Researcher: A glutamate sits at the start of a helix near this target's C-terminus, its side chain carrying a negative charge. The target is an N-acetyltransferase from Burkholderiales, possibly a single domain of it, and the binder is a nanobody, numbered sequentially along its chain.

Target sequence: MEVTDNPQRQQFELRLDGQVAAIAQYRLQGDTIYFTHTEVQPGHEGQGLGSKIAKGALDNVKGRNLQVVAQCEFIAGYIAKHPEYGALLVK

Starting nanobody: DVQLQESGGGLVQAGGSLRLSCAASGSISSFFIKGWWRQAPGKEREFVARISSGGNTELADSVKGRFTISIDSAENTLALQMNRLKPEDTAVYYCFAIDPHMYWGQGTQVTVSS

How should I read what follows?

Modeller: The structures and binding outcomes are all computational predictions, not measurements, so experiments might tell a different story. Each mutant is built on and compared with the best design so far, the reference. That begins as the starting nanobody, which the model cannot place on the target with confidence.

Researcher: What happens with R50E in the binder's CDR2, together with F96N in CDR3?

Modeller: The mutant ranks worse. One mutation reverses a positive charge, and the other replaces an aromatic ring with a small polar amide. Neither design has a reliable pose, so I cannot tie the loss to a contact or yet divide it between the mutations.

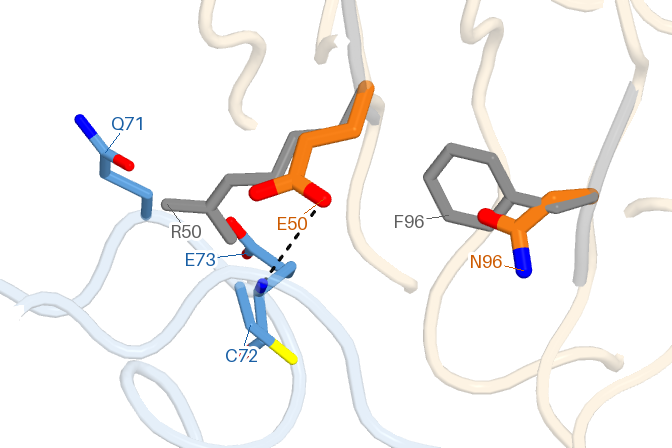
R50E and F96N near target Q71, C72 and E73, with the old binder laid onto the new pose, old side chains in gray, new ones in orange and target residues in blue. Dashes in these pictures mark polar contacts in a single prediction; the text counts only contacts that most of the models share.

Researcher: And R50E by itself?

Modeller: Predicted binding is about the same, and the placement remains uncertain. Since the charge reversal alone makes little difference, suspicion for the previous loss falls on F96N, although the mutations could also interact. We keep the starting design.

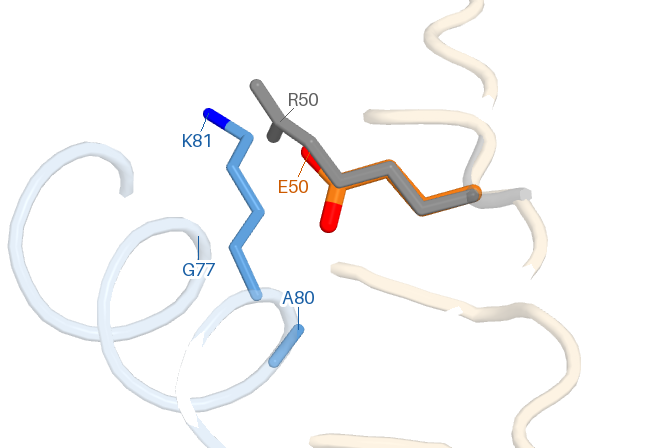
R50E shown with target G77, A80 and K81.

Researcher: What about E58I, also in CDR2?

Modeller: It is predicted to weaken binding. Isoleucine is branched and hydrophobic, and cannot form the salt bridges that glutamate can. Without a trustworthy pose for either design, though, I cannot say whether that is the reason.

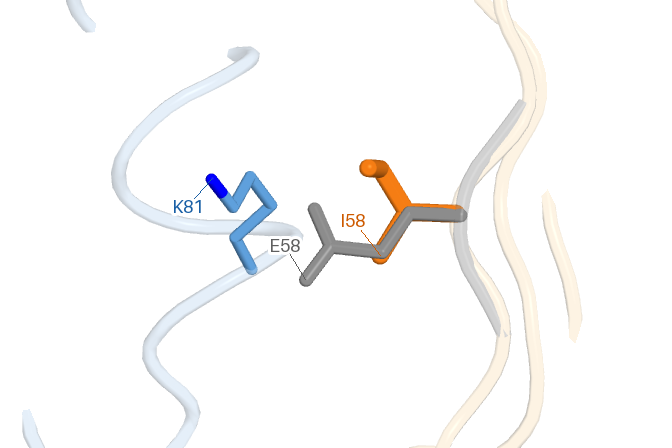
E58I near target K81, with the old binder laid onto the new pose.

Researcher: How do F32Y and I33L do as a pair in CDR1?

Modeller: This mutant is expected to be a weaker binder. The chemical changes are modest: a hydroxyl added to the ring at 32, and a branch moved further from the backbone at 33. The model still finds no convincing placement, and either mutation could be responsible.

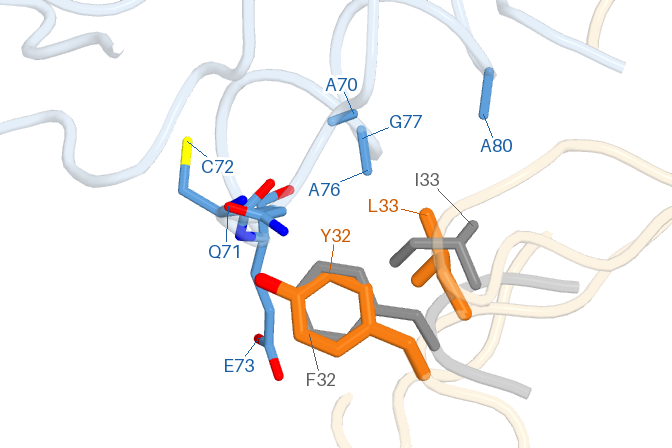
F32Y and I33L shown with target residues including Q71, E73, A76 and G77.

Researcher: Suppose we combine S52A in CDR2 with M102Q in CDR3?

Modeller: That ranks worse than the reference. Position 52 loses a hydroxyl that could make hydrogen bonds, while 102 trades a flexible hydrophobic side chain for a polar one. The pose is unresolved, so contacts offer no explanation.

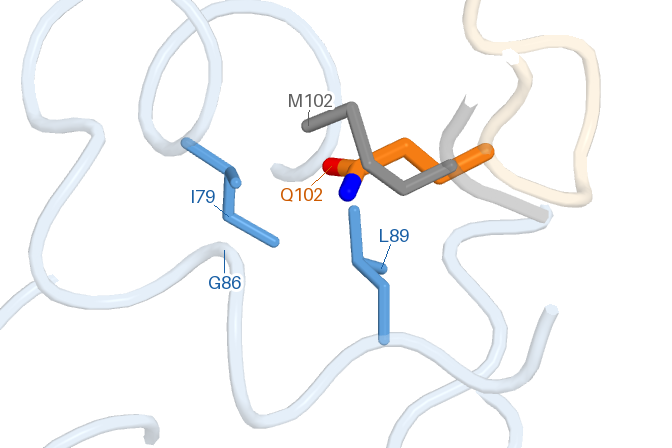
M102Q shown with target I79, G86 and L89.

Researcher: What do I98L and H101Y do, both in CDR3?

Modeller: Together they are predicted to bind worse. Leucine keeps position 98 hydrophobic but alters its shape, and tyrosine puts a larger ring at 101. With the binder's position still in doubt, I cannot single out either one.

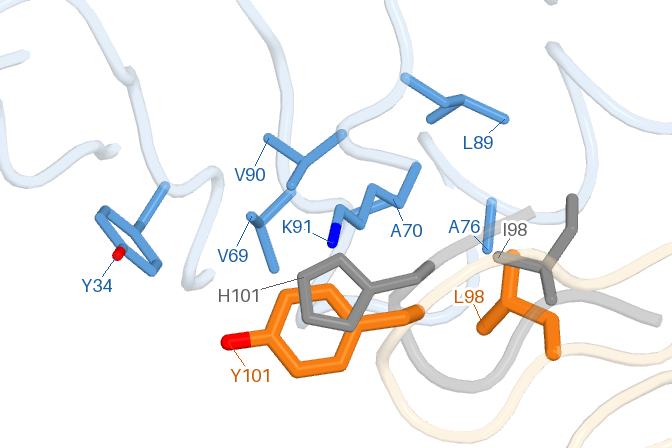
I98L and H101Y shown with target residues including V69, A76, L89, V90 and K91.

Researcher: And F96W with I98T, in the same loop?

Modeller: Predicted binding is weaker. The aromatic side chain at 96 grows, while 98 becomes smaller and more polar. Either could disturb a hydrophobic surface, but that is only conjecture without a dependable model of the complex.

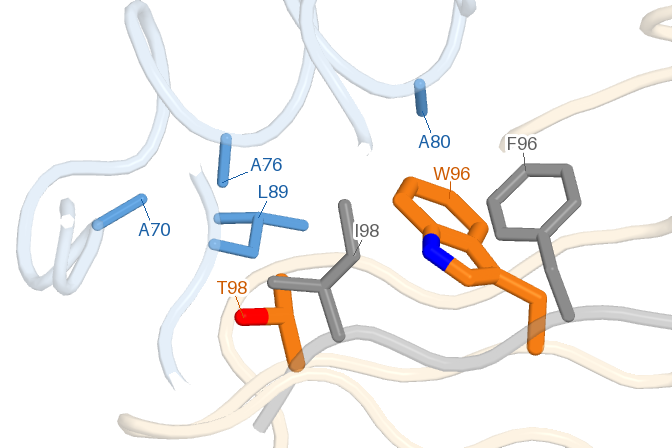
F96W and I98T shown with target A70, A76, A80 and L89.

Researcher: How does S52M fare alongside F96L?

Modeller: The pair ranks worse. A short polar side chain in CDR2 becomes long and hydrophobic, and CDR3 gives up an aromatic ring. No reliable pose emerges to explain the result, and the starting nanobody remains the reference.

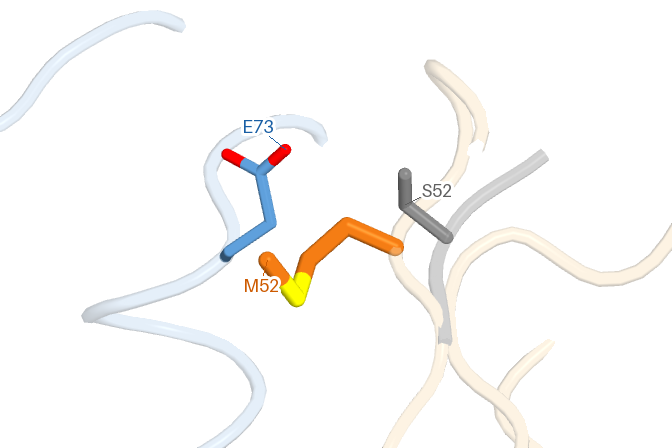
S52M near target E73, with the old binder laid onto the new pose.

Researcher: What does P100L do in CDR3?

Modeller: It is predicted to strengthen binding, and the nanobody now takes a confident pose. L100 rests against target V69, on a strand, and V90, in the C-terminal tail. Leucine is a natural partner for these hydrophobic valines. Replacing proline also loosens the backbone and restores an amide hydrogen, so the gain may come from packing, loop shape or both. This mutant becomes the reference.

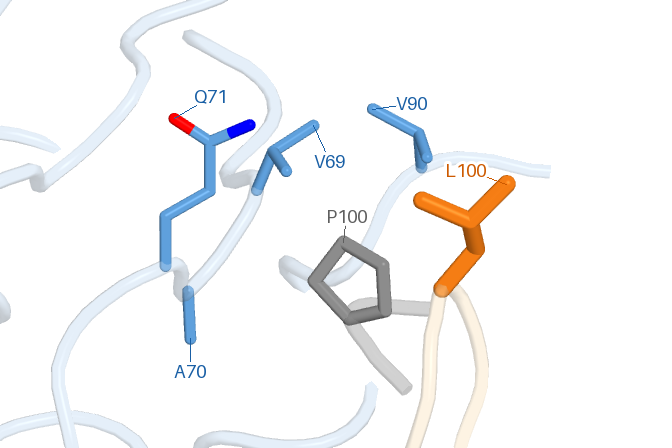
P100L shown with target V69, A70, Q71 and V90.

Researcher: On that background, what about G54S in CDR2?

Modeller: Predicted binding is essentially unchanged. G54 has no consistent contact with the target, whereas the serine forms a hydrogen bond to target E73, the glutamate at the start of the helix. Binder R50 also comes to lie against target G77. A new hydrogen bond need not bring a net gain, perhaps because both partners give up bonds to water. The mutation is not kept here.

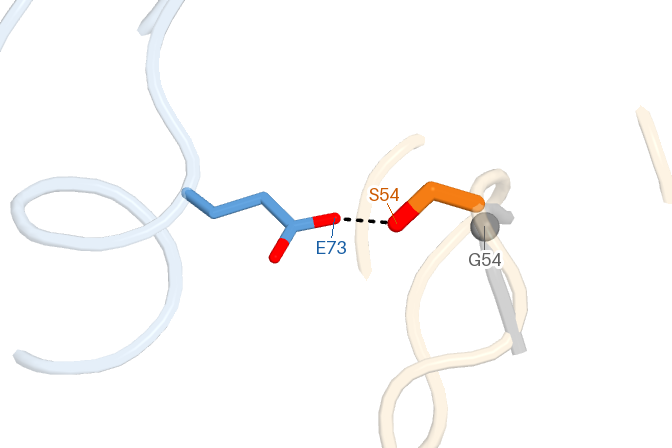
G54S shown with target E73.

Researcher: And H101G, next to the new leucine?

Modeller: That is predicted to bind far better. H101 makes a hydrogen bond to the backbone of target V90 and leans on K91, while the glycine only brushes target L89 and K91. The new interactions belong to its neighbour: binder L100 now forms backbone-to-backbone hydrogen bonds with V90 and K91, and packs against K91 too. I infer that removing the side chain gives the loop the room or flexibility to pair directly with the target's tail. The reference now carries P100L and H101G.

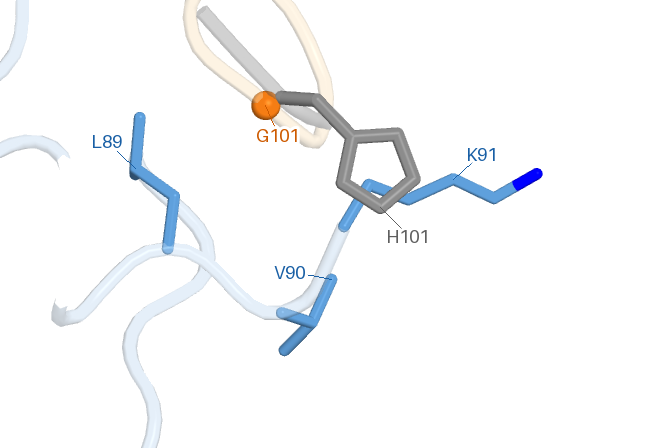
H101G shown with target L89, V90 and K91.

Researcher: What if F32V in CDR1 is combined with G54S?

Modeller: This mutant is expected to be a stronger binder. F32 spreads across target Q71, C72, E73 and A76, while the smaller valine touches only E73 and A76. Position 54, previously without a steady contact, now bonds to E73 through both its hydroxyl and its backbone. Binder S53 gains a hydrogen bond to E73 as N56 loses one, and R50 settles against target G77 and bonds to its backbone.

Hydroxyls and backbone amides suit a carboxylate, and the smaller valine may let CDR2 gather around it. But F32V never appears alone, and G54S made no difference on an earlier reference, so the credit stays with the pair. Both are carried forward.

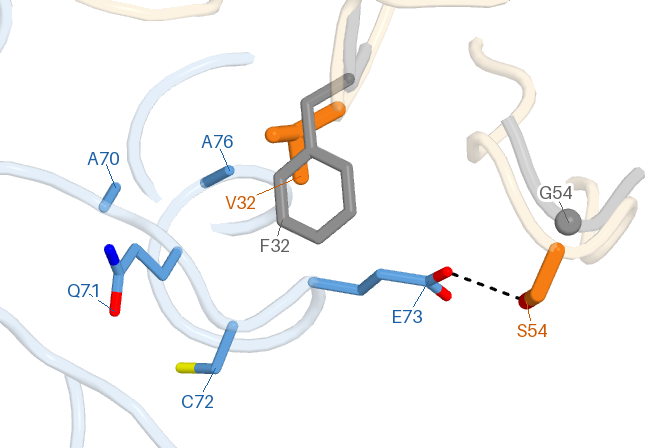
F32V and G54S shown with target A70, Q71, C72, E73 and A76.

Researcher: How does I33L behave without a partner mutation?

Modeller: Predicted binding is far weaker. I33 lies against target A76 and G77, but leucine keeps only A76. Binder R50 loses both its packing and its hydrogen bond at G77, and N56 again replaces S53 as a partner of E73. Alanine and glycine leave a shallow stretch of helix, and isoleucine's branch near the backbone probably fits it in a way that also positions CDR2. This agrees with the earlier loss for F32Y with I33L. The reference keeps I33.

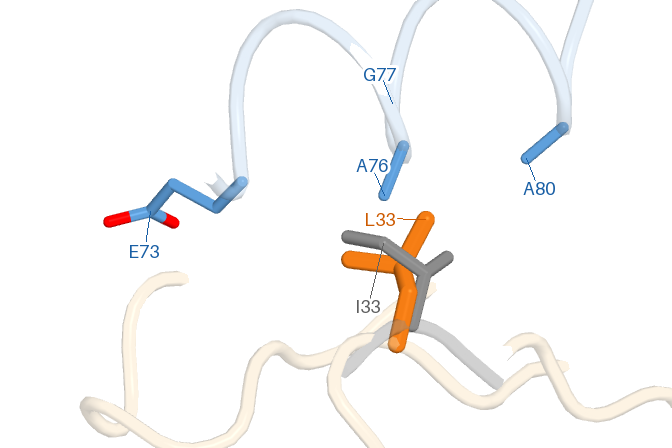
I33L shown with target E73, A76, G77 and A80.

Researcher: What about G101Q in CDR3?

Modeller: It ranks worse. Where glycine grazes target L89 and K91, glutamine makes a hydrogen bond to the backbone of V90, as histidine did. Meanwhile, binder L100 loses its backbone pairing with V90 and K91. Both side chains seem to compete with a more favorable main-chain arrangement, so glycine stays.

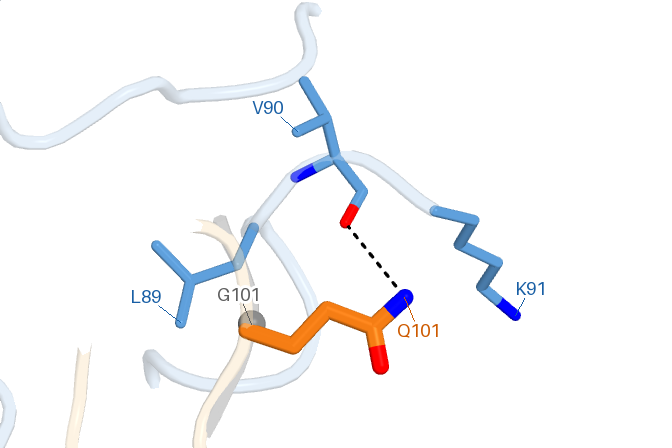
G101Q shown with target L89, V90 and K91.

Researcher: And F96N on its own?

Modeller: The mutation is predicted to weaken binding greatly. F96 packs against target A80, which asparagine hardly reaches. Binder W37, in the framework, picks up packing with A80, but E58 loses its packing against target K81. An alanine methyl group offers an amide nothing to bond with, so a hydrophobic ring probably covers it better. The earlier pairs with leucine or tryptophan here also ranked worse, though neither isolates this position. F96 is retained.

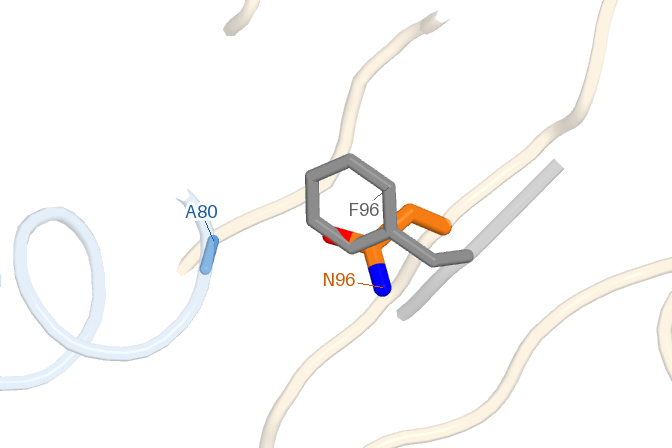
F96N shown with target A80.

Researcher: What does S52Y do in CDR2?

Modeller: It is predicted to bind far worse. S52 sits against target E73 and donates a hydrogen bond to it, whereas the tyrosine mutant cannot be placed confidently at all. Tyrosine has a hydroxyl too, but at the far end of a bulky ring. The site probably needs a short donor, which would also fit the losses for the pairs containing S52A and S52M. The reference is unchanged.

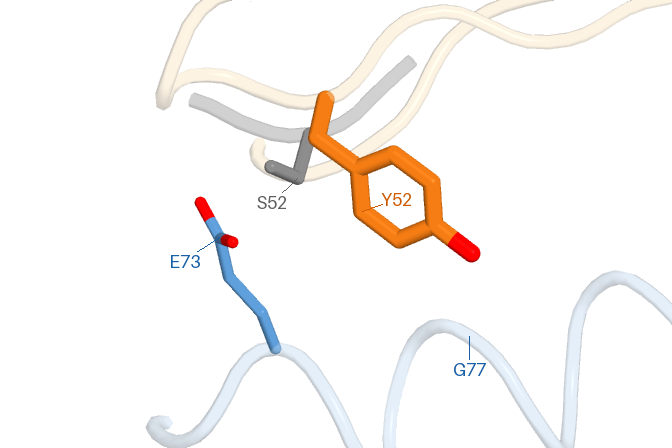
S52Y shown with target E73 and G77.

Researcher: And S53N, one position along?

Modeller: It ranks about the same. S53 makes a hydrogen bond to target E73, while asparagine only skims that residue. The bond appears dispensable, possibly because S52 and S54 can already satisfy the carboxylate. The reference keeps its serine.

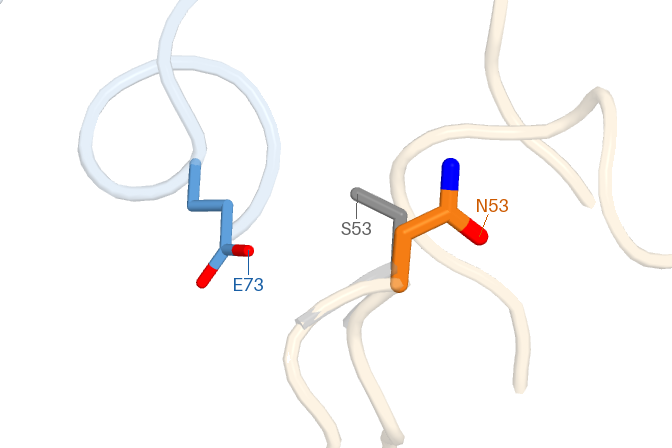
S53N shown with target E73.

Researcher: Which design comes out best overall?

Modeller: The one carrying F32V, G54S, P100L and H101G. It is predicted to bind far better than the starting nanobody, and its modelled interface is confident.

Final nanobody: DVQLQESGGGLVQAGGSLRLSCAASGSISSFVIKGWWRQAPGKEREFVARISSSGNTELADSVKGRFTISIDSAENTLALQMNRLKPEDTAVYYCFAIDLGMYWGQGTQVTVSS

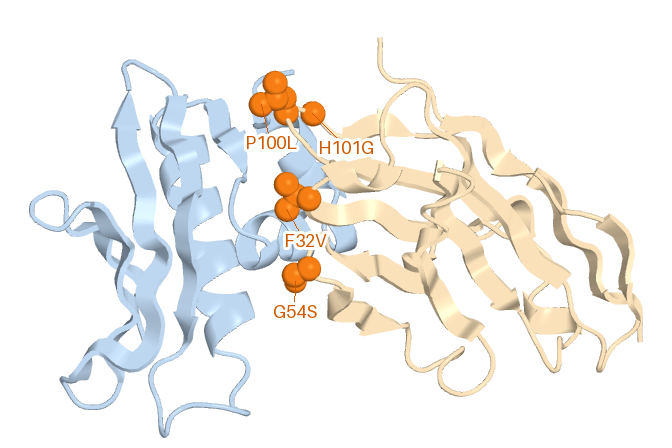
The whole final complex, with the target in pale blue, the binder in pale orange and the side chains that differ from the start as orange spheres.

Researcher: So what does this target want from a binder?

Modeller: The predictions favor a binder that engages the glutamate, the helix following it and the C-terminal tail. Around target E73, they favor short hydrogen-bond donors: serine at binder 52, and serine at 54 paired with valine at 32. Position 53 tolerates asparagine.

Along the helix, they favor closely fitted hydrophobic side chains, especially binder I33 on target A76 and G77, and F96 on A80. The modelled interface also has I98 against target A76, I79 and A80, M102 against P83, and R50 bonded to the G77 backbone. Framework W37 bonds to the A80 backbone and joins F47 against target K81, which forms a salt bridge with binder E58. Those contacts are not individually tested in this pose.

At the tail, the predictions favor leucine at binder 100, packed on target V69, V90 and K91, with glycine at 101 apparently allowing the backbones to pair. They argue against proline at 100, histidine or glutamine at 101, a bulky ring at 52, a small polar residue at 96, and even the seemingly mild switch to leucine at 33.